Designing a nanobody against a DUF6950 family protein

The target was a DUF6950 family protein from the Rhizobium/Agrobacterium group.

Target sequence: MMCIEGALRAYVEAAEKQPVVWGESDCSAWAAKWVGAFHGRKLSVPHWRSQVEARQLIAEAGSLAALWTKVLSEYGLQQRYGAPEAGDVGIIETQVAGQVGVIFIHDALVVWRGEPAGARFLRPHPKAIVKVWALI

Starting nanobody, numbered sequentially along the chain: QVQLVESGGGLVQAGGSLRLSCTASGRTSSIVLMAWFRQAPGKEREFLATVFFATGITYYMDSVKGRFTISRDKGKNTVYLQMDSLKPEDTAVYYCTALARDSSATSYWGQGTQVTVSS

Predicted complex (target, then binder):
């Protein structure tokens, strides 16, 4: 097991017993905190306190992927075009929820925060992967 | 480019405590996080806890949360694992590891230190 995979597992376990709170531990906020913890500095993200506010920010950007692109490019992360690596963050397309922000684990497994609580796991079809940013 | 040396292992009775240390040398400014793993005989290597070196933020696996405490001394490039309420099932070789910020995200490993918990 690689060192980063262990740190990510512990990060996920810390979240599994906690409620999802919009603006603090939703899928985008949770991924942003992971990136910030890894690099030792916070991301500059817009503030939101509810699903309604989040949808408005997404609509203003055009999509969740567009919003993440703006934030992460300003932060200095590079897009990854090859296979995702453990700890990378990205956007996947889902049938039910549309675009969702995720953290990549291994073997194409992803994790994210969705209501009501805990963490959600999925192996998305490769075509469902919209964008990936390299953690390192 | 980073060398890790563990110390503090040994024999202890169940219910006892030990403090492991791991000191990094070499290109230590590239270290992002340090972590502890262990490997019991016949078992796979198990991740225990990590500390992000710049911030001191820590994360633990549930199996050791509340009993083990990871901490760091940034000035000494050292990470510690305080192990309390030790059980015979904690018997293992304990490994220190560091993740370095470079183009390959290189993981460095110590040689390990034996911890034996007797009943």
């Amino acid at each position: 097991m690689m060192c980063i995979e262990g740190a990510l597992r512990a990060y996920v376990e810390a979240a599994e017993k906690q409620p999802v709170v919009w603006g603090e531990s939703d899928c985008s906020a949770w991924a942003a905190k992971w990136v910030g913890a890894f690099h030792g500095r916070k991301l500059s993200v817009p503030h939101w306190r509810s699903q309604v506010e989040a949808r408005q920010l997404i609509a203003e950007a055009g999509s969740l992927a567009a919003l993440w692109t703006k934030v992460l490019s300003e932060y200095g992360l590079q897009q990854r075009y090859g296979a995702p690596e453990a700890g990378d963050v990205g956007i996947i397309e889902t049938q039910v929820a549309g675009q969702v922000g995720v953290i990549f684990i291994h073997d194409a497994l992803v994790v994210w925060r969705g209501e009501p609580a805990g963490a959600r796991f999925l192996r998305p079809h490769p075509k469902a992967i919209v964008k990936v940013w390299a953690l390192i | 480019q980073v060398q890790l040396v563990e110390s503090g292992g040994g024999l202890v009775q169940a219910g006892g405590s030990l403090r492991l240390s791991c000191t990094a040398s070499g290109r230590t400014s590239s270290i992002v996080l340090m972590a502890w793993f262990r490997q019991a005989p016949g078992k796979e290597r198990e991740f225990l806890a990590t500390v992000f070196f710049a911030t001191g933020i820590t994360y633990y696996m549930d199996s050791v949360k509340g009993r083990f405490t990871i901490s760091r001394d940034k000035g000494k490039n050292t990470v510690y694992l305080q192990m309390d309420s030790l059980k015979p099932e904690d018997t293992a070789v304990y490994y220190c590891t560091a993740l370095a910020r470079d183009s390959s995200a290189t993981s460095y490993w110590g040689q390990g230190t034996q911890v034996t918990v007797s009943s």

All structures and binding outcomes described here were computed by structure prediction, and none was measured.

1. The first variant, p.Thr55Ser/p.Ala105Pro, came out far ahead of the starting nanobody in the prediction. In CDR2, Thr55 had only grazed target Gly40, whereas Ser55 packed against target Ala37 and hydrogen-bonded to its backbone. Losing the methyl group may have let the hydroxyl approach this helix. In CDR3, Pro105 traded alanine's contact with target Ile136 for a faint one with Met1. Neither mutation could be credited alone, and both entered the working design.

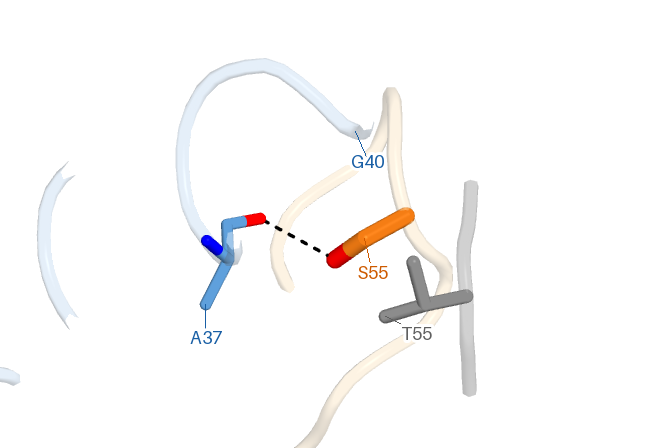
Position 55 in p.Thr55Ser near target Ala37 and Gly40, with the old side chain gray, the new one orange and target residues blue. These views use one predicted model apiece and draw its polar contacts as dashes; only those that persist from model to model count as bonds in the text.

2. With p.Leu33Met/p.Phe52Ile, the modelled interaction got weaker. Met33 in CDR1 kept leucine's contacts with target Cys3 and Ile4. In CDR2, however, Phe52 had touched target Ala7, Trp34, Ala37 and Phe38, and isoleucine reached only Phe38. The shorter side chain probably could not span this hydrophobic patch as the ring had.

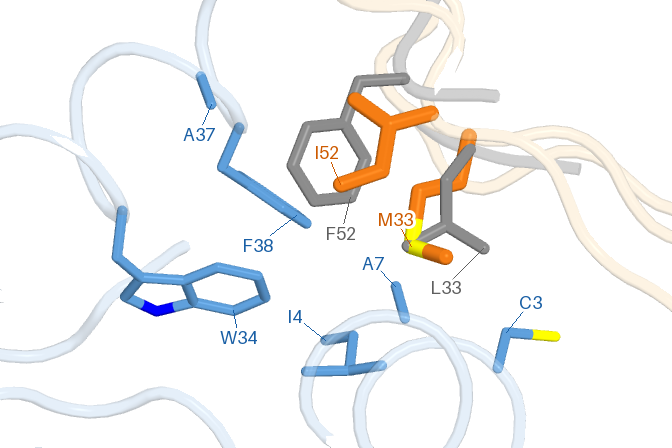
The p.Leu33Met/p.Phe52Ile side chains with target Cys3, Ile4, Ala7, Trp34, Ala37 and Phe38.

3. The pair p.Ser55Arg/p.Tyr59His was far inferior to the working design by the score. His59 still lay against target Tyr11, as tyrosine had. Arg55 lost serine's hydrogen bond and packing with target Ala37 and brought a positive charge close to target Lys42, a plausible source of repulsion.

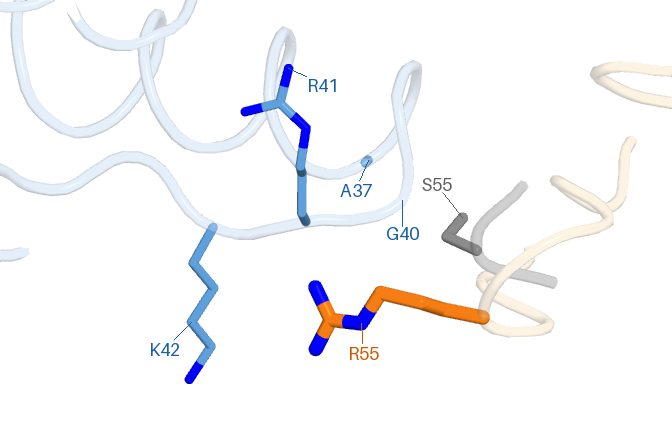
The p.Ser55Arg site beside target Ala37, Gly40, Arg41 and Lys42.

4. Introducing p.Ser55Pro/p.Thr97Met was predicted to destabilize the complex severely. No reliable binding arrangement emerged, so the new contacts were unknown. Proline lacked the hydroxyl with which Ser55 could bond to target Ala37, and methionine added bulk where Thr97 had met target Cys3. Either could have been responsible.

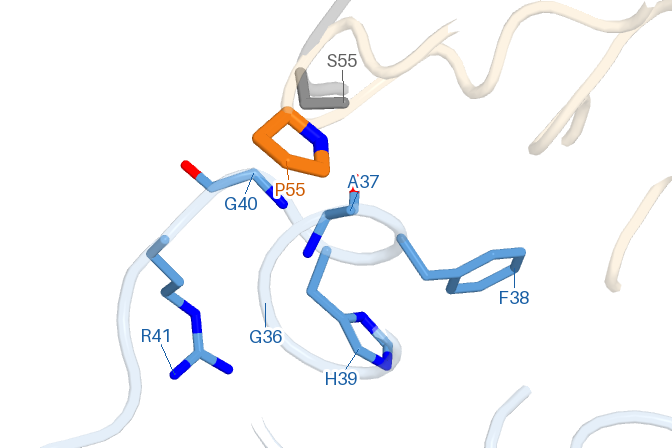
The p.Ser55Pro site laid onto the earlier design's pose, beside target Gly36 through Arg41.

5. The variant p.Phe52Val/p.Ile57Tyr came out far behind in the prediction and could not be placed on the target with confidence. Valine, like isoleucine before it, was probably too short to replace the Phe52 ring. Tyrosine might also have crowded target Ala37, against which Ile57 had rested.

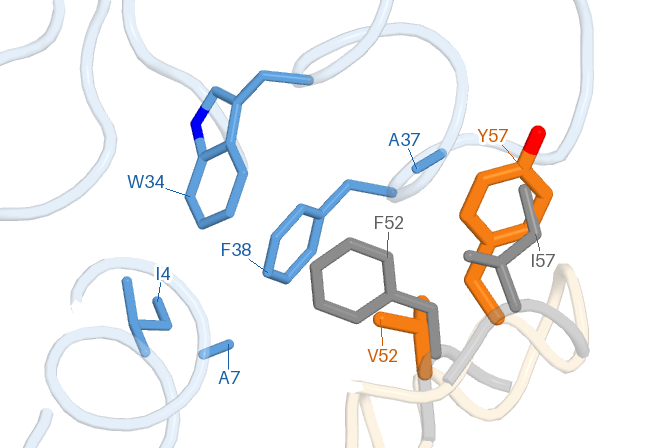
The p.Phe52Val/p.Ile57Tyr side chains with target Ile4, Ala7, Trp34, Ala37 and Phe38.

6. For p.Ser55Pro/p.Ser107Leu, the modelled interaction became much weaker. The position of the nanobody was again uncertain. The original serines had each hydrogen-bonded to target backbone, Ser55 at Ala37 and Ser107 at Met1, and neither replacement side chain could do so. The first variant therefore remained the working design.

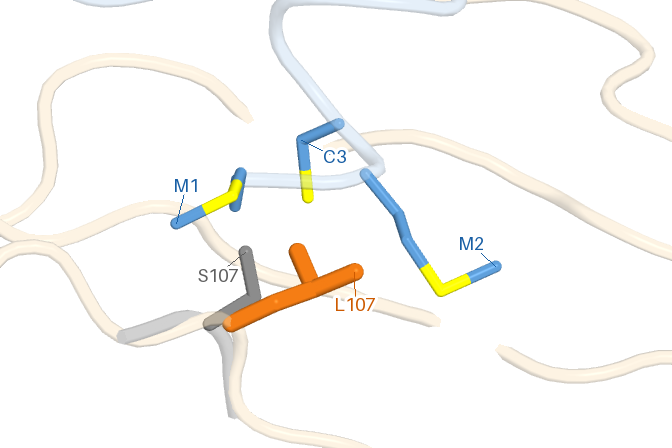
The p.Ser107Leu site laid onto the earlier design's pose, near target Met1, Met2 and Cys3.

7. The CDR2 mutations p.Phe53Val/p.Ile57Ala were superior by the score. Position 53 had no consistent target contact before or after, and Ala57 only brushed target Ala37, where isoleucine had packed. The contacts did not explain the gain. Both mutations were carried into the working design.

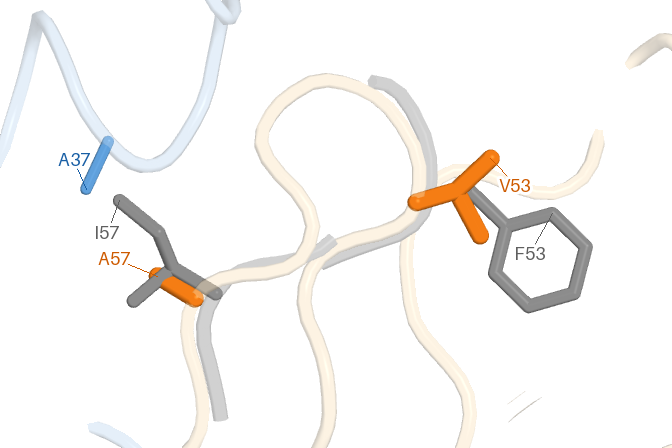
The p.Phe53Val/p.Ile57Ala side chains, with target Ala37.

8. The single mutation p.Ser107Asp was predicted to stabilize the complex. In the current working design, Ser107 had made only marginal contact with target Cys3. Aspartate packed against target Met1 and Cys3 and hydrogen-bonded to the backbone of Met2 and Cys3. These two residues began a helix, where free amide groups and partial positive charge typically suit a carboxylate, so Asp107 probably acted as a helix cap. Nearby, binder Pro105 settled against target Met1 and Ile136. This variant became the working design.

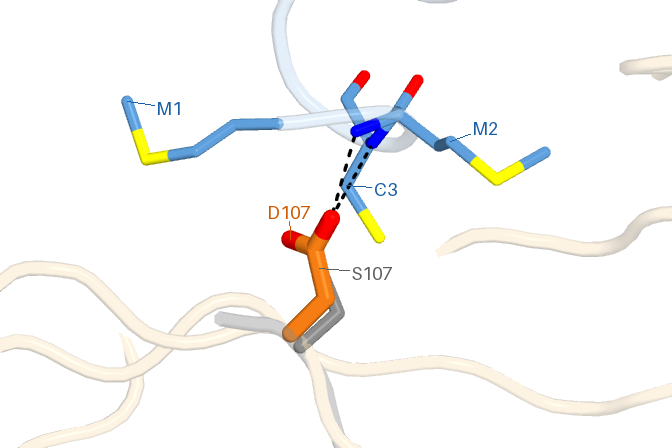
The p.Ser107Asp site with target Met1, Met2 and Cys3.

9. With p.Leu33Met/p.Ala100Val, the modelled interaction was essentially unchanged. Met33 again preserved the contacts with target Cys3 and Ile4, and neither residue at CDR3 position 100 touched the target consistently. The pair was not kept, but this tolerance of methionine pointed to p.Phe52Ile as the likelier liability in variant 2.

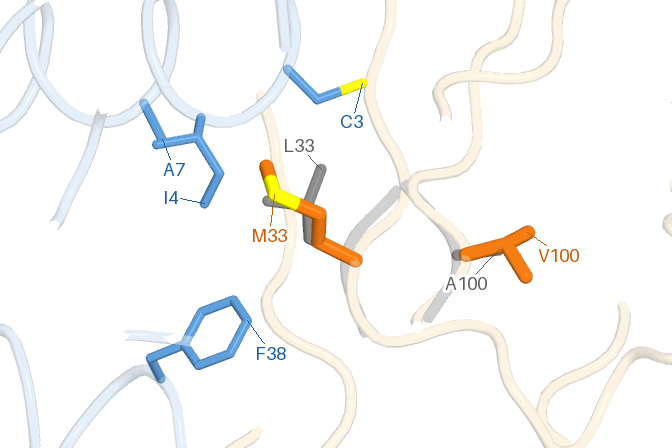
The p.Leu33Met/p.Ala100Val side chains with target Cys3, Ile4, Ala7 and Phe38.

10. The mutation p.Ala54Arg came out about level with the working design in the prediction. Arginine kept alanine's packing against target His39 and added a hydrogen bond to it. Competition with water and the cost of ordering a long side chain may have offset that bond. Ala54 stayed.

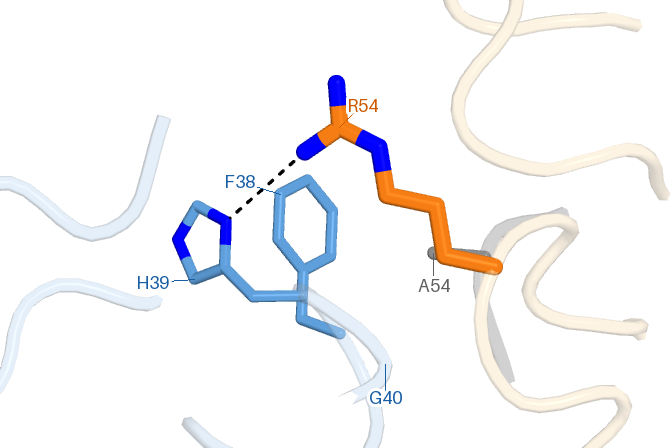
The p.Ala54Arg site near target Phe38, His39 and Gly40.

11. Combining p.Ser55Arg/p.Arg101Phe was predicted to destabilize the complex greatly. No dependable pose was found. Ser55 had bonded to target Ala37, and Arg101 in CDR3 had lain against target Ile136. The earlier loss with Arg55 made it the leading suspect, although Phe101 could have contributed.

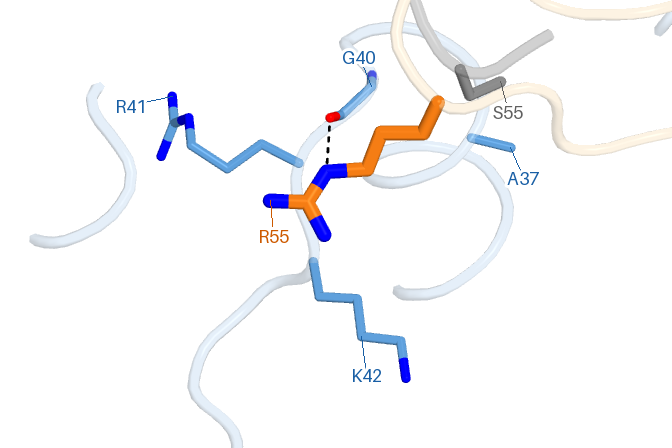
The p.Ser55Arg site with target Ala37, Gly40, Arg41 and Lys42.

12. By the score, p.Leu99Arg was roughly equal to the working design. Leu99 in CDR3 had only skimmed target Met1, Cys3, Ile4 and Ile136. Arginine packed against Ile136, but binder Arg101 lost its own contact there, suggesting an exchange with no net benefit. Leu99 was retained.

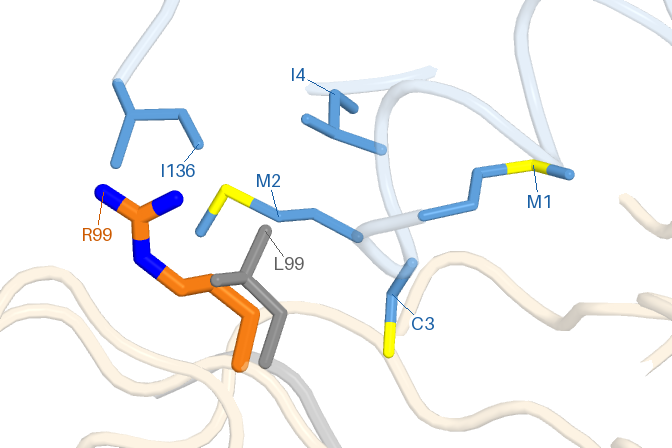
The p.Leu99Arg site among target Met1, Met2, Cys3, Ile4 and Ile136.

13. The variant p.Ala54Val/p.Arg101His came out behind in the prediction. Val54 kept the contact with target His39 and added Gly40, while His101 still touched target Ile136. These contacts offered no clear reason for the decline.

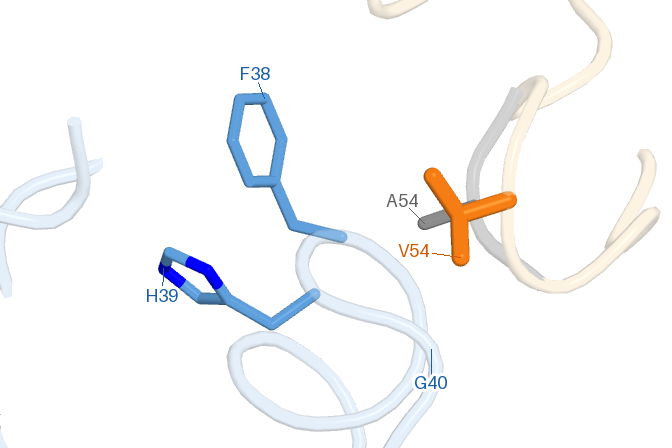
The p.Ala54Val site beside target Phe38, His39 and Gly40.

14. The modelled interaction weakened with p.Pro105Ile/p.Asp107Pro. Ile105 kept the packing on target Met1 and gained a backbone-to-backbone hydrogen bond with it, but lost Ile136. Pro107 touched only target Cys3 and gave up aspartate's hydrogen bonds to Met2 and Cys3. Losing the proposed helix cap probably outweighed the new bond.

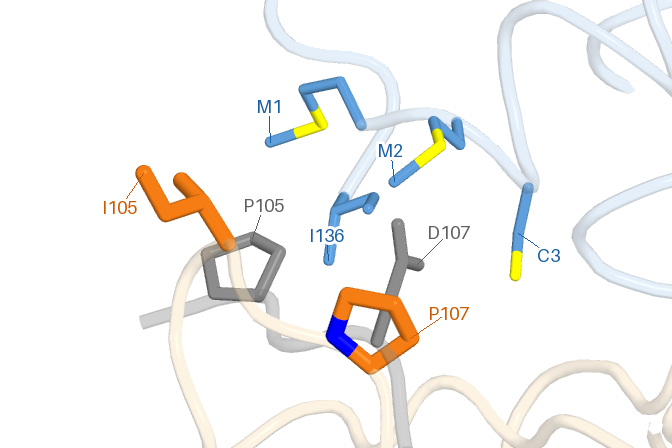
The p.Pro105Ile/p.Asp107Pro side chains with target Met1, Met2, Cys3 and Ile136.

15. The pair p.Thr50Ile/p.Ser55Asp was far inferior by the score. The nanobody shifted on the target. Thr50 in CDR2 had packed against target Ala7, but Ile50 only grazed Ala10, and binder Phe47 and Phe52 also lost Ala7. Asp55 made no lasting contact. Added bulk at position 50 may have displaced the binder, and a carboxylate could not have donated a hydrogen bond to the target Ala37 carbonyl as a hydroxyl could.

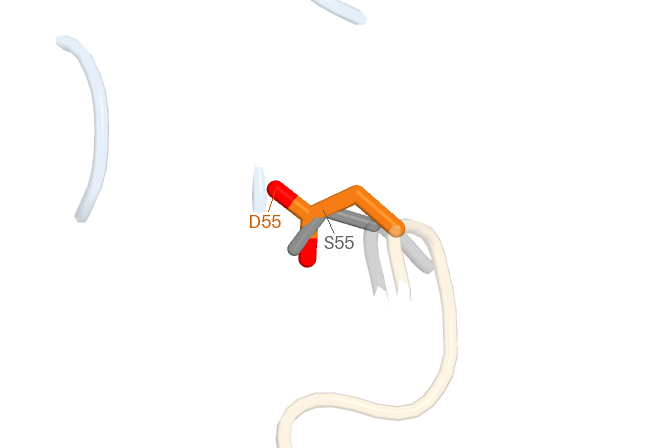
The p.Ser55Asp site, with the old binder laid onto the new pose and no target residue close enough to draw.

The best design overall was variant 8, carrying p.Phe53Val/p.Thr55Ser/p.Ile57Ala/p.Ala105Pro/p.Ser107Asp. It came out far ahead of the starting nanobody in the prediction, with a confidently modelled interface.

Final nanobody: QVQLVESGGGLVQAGGSLRLSCTASGRTSSIVLMAWFRQAPGKEREFLATVFVASGATYYMDSVKGRFTISRDKGKNTVYLQMDSLKPEDTAVYYCTALARDSSPTDYWGQGTQVTVSS

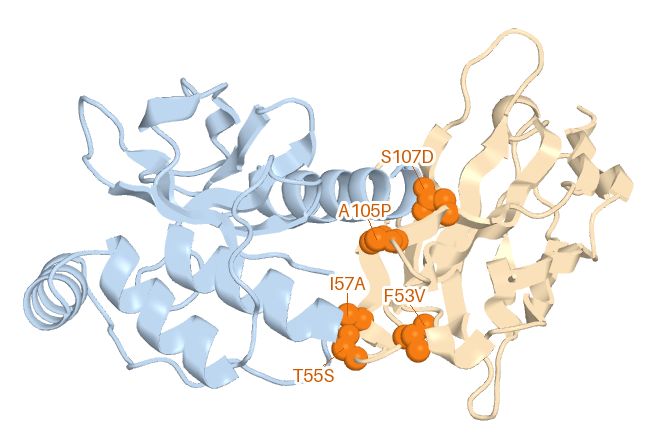
The final complex, with the target pale blue, the binder pale orange and side chains that differ from the start as orange spheres.

The predictions favored a hydrophobic center flanked by hydrogen bonds to target backbone. At the center, aromatic Phe52 covered target Ala7, Trp34, Ala37 and Phe38, compact Thr50 met Ala7, and leucine or methionine at binder position 33 covered Cys3 and Ile4. Framework Phe37, Phe47 and Met61, never varied, lined the target's first helix. On the flanks, the favored residues were a small hydroxyl-bearing Ser55 at target Ala37 and a carboxylate, Asp107, at Met2 and Cys3, with Pro105 nearby. Only Asp107 showed its benefit in isolation.

The predictions argued against shorter aliphatic residues at binder position 52, proline or charged residues at 55, and nonpolar residues at 107, although each was tested alongside another mutation. Arginine at 54 or 99 was tolerated, but its new contacts brought no predicted gain.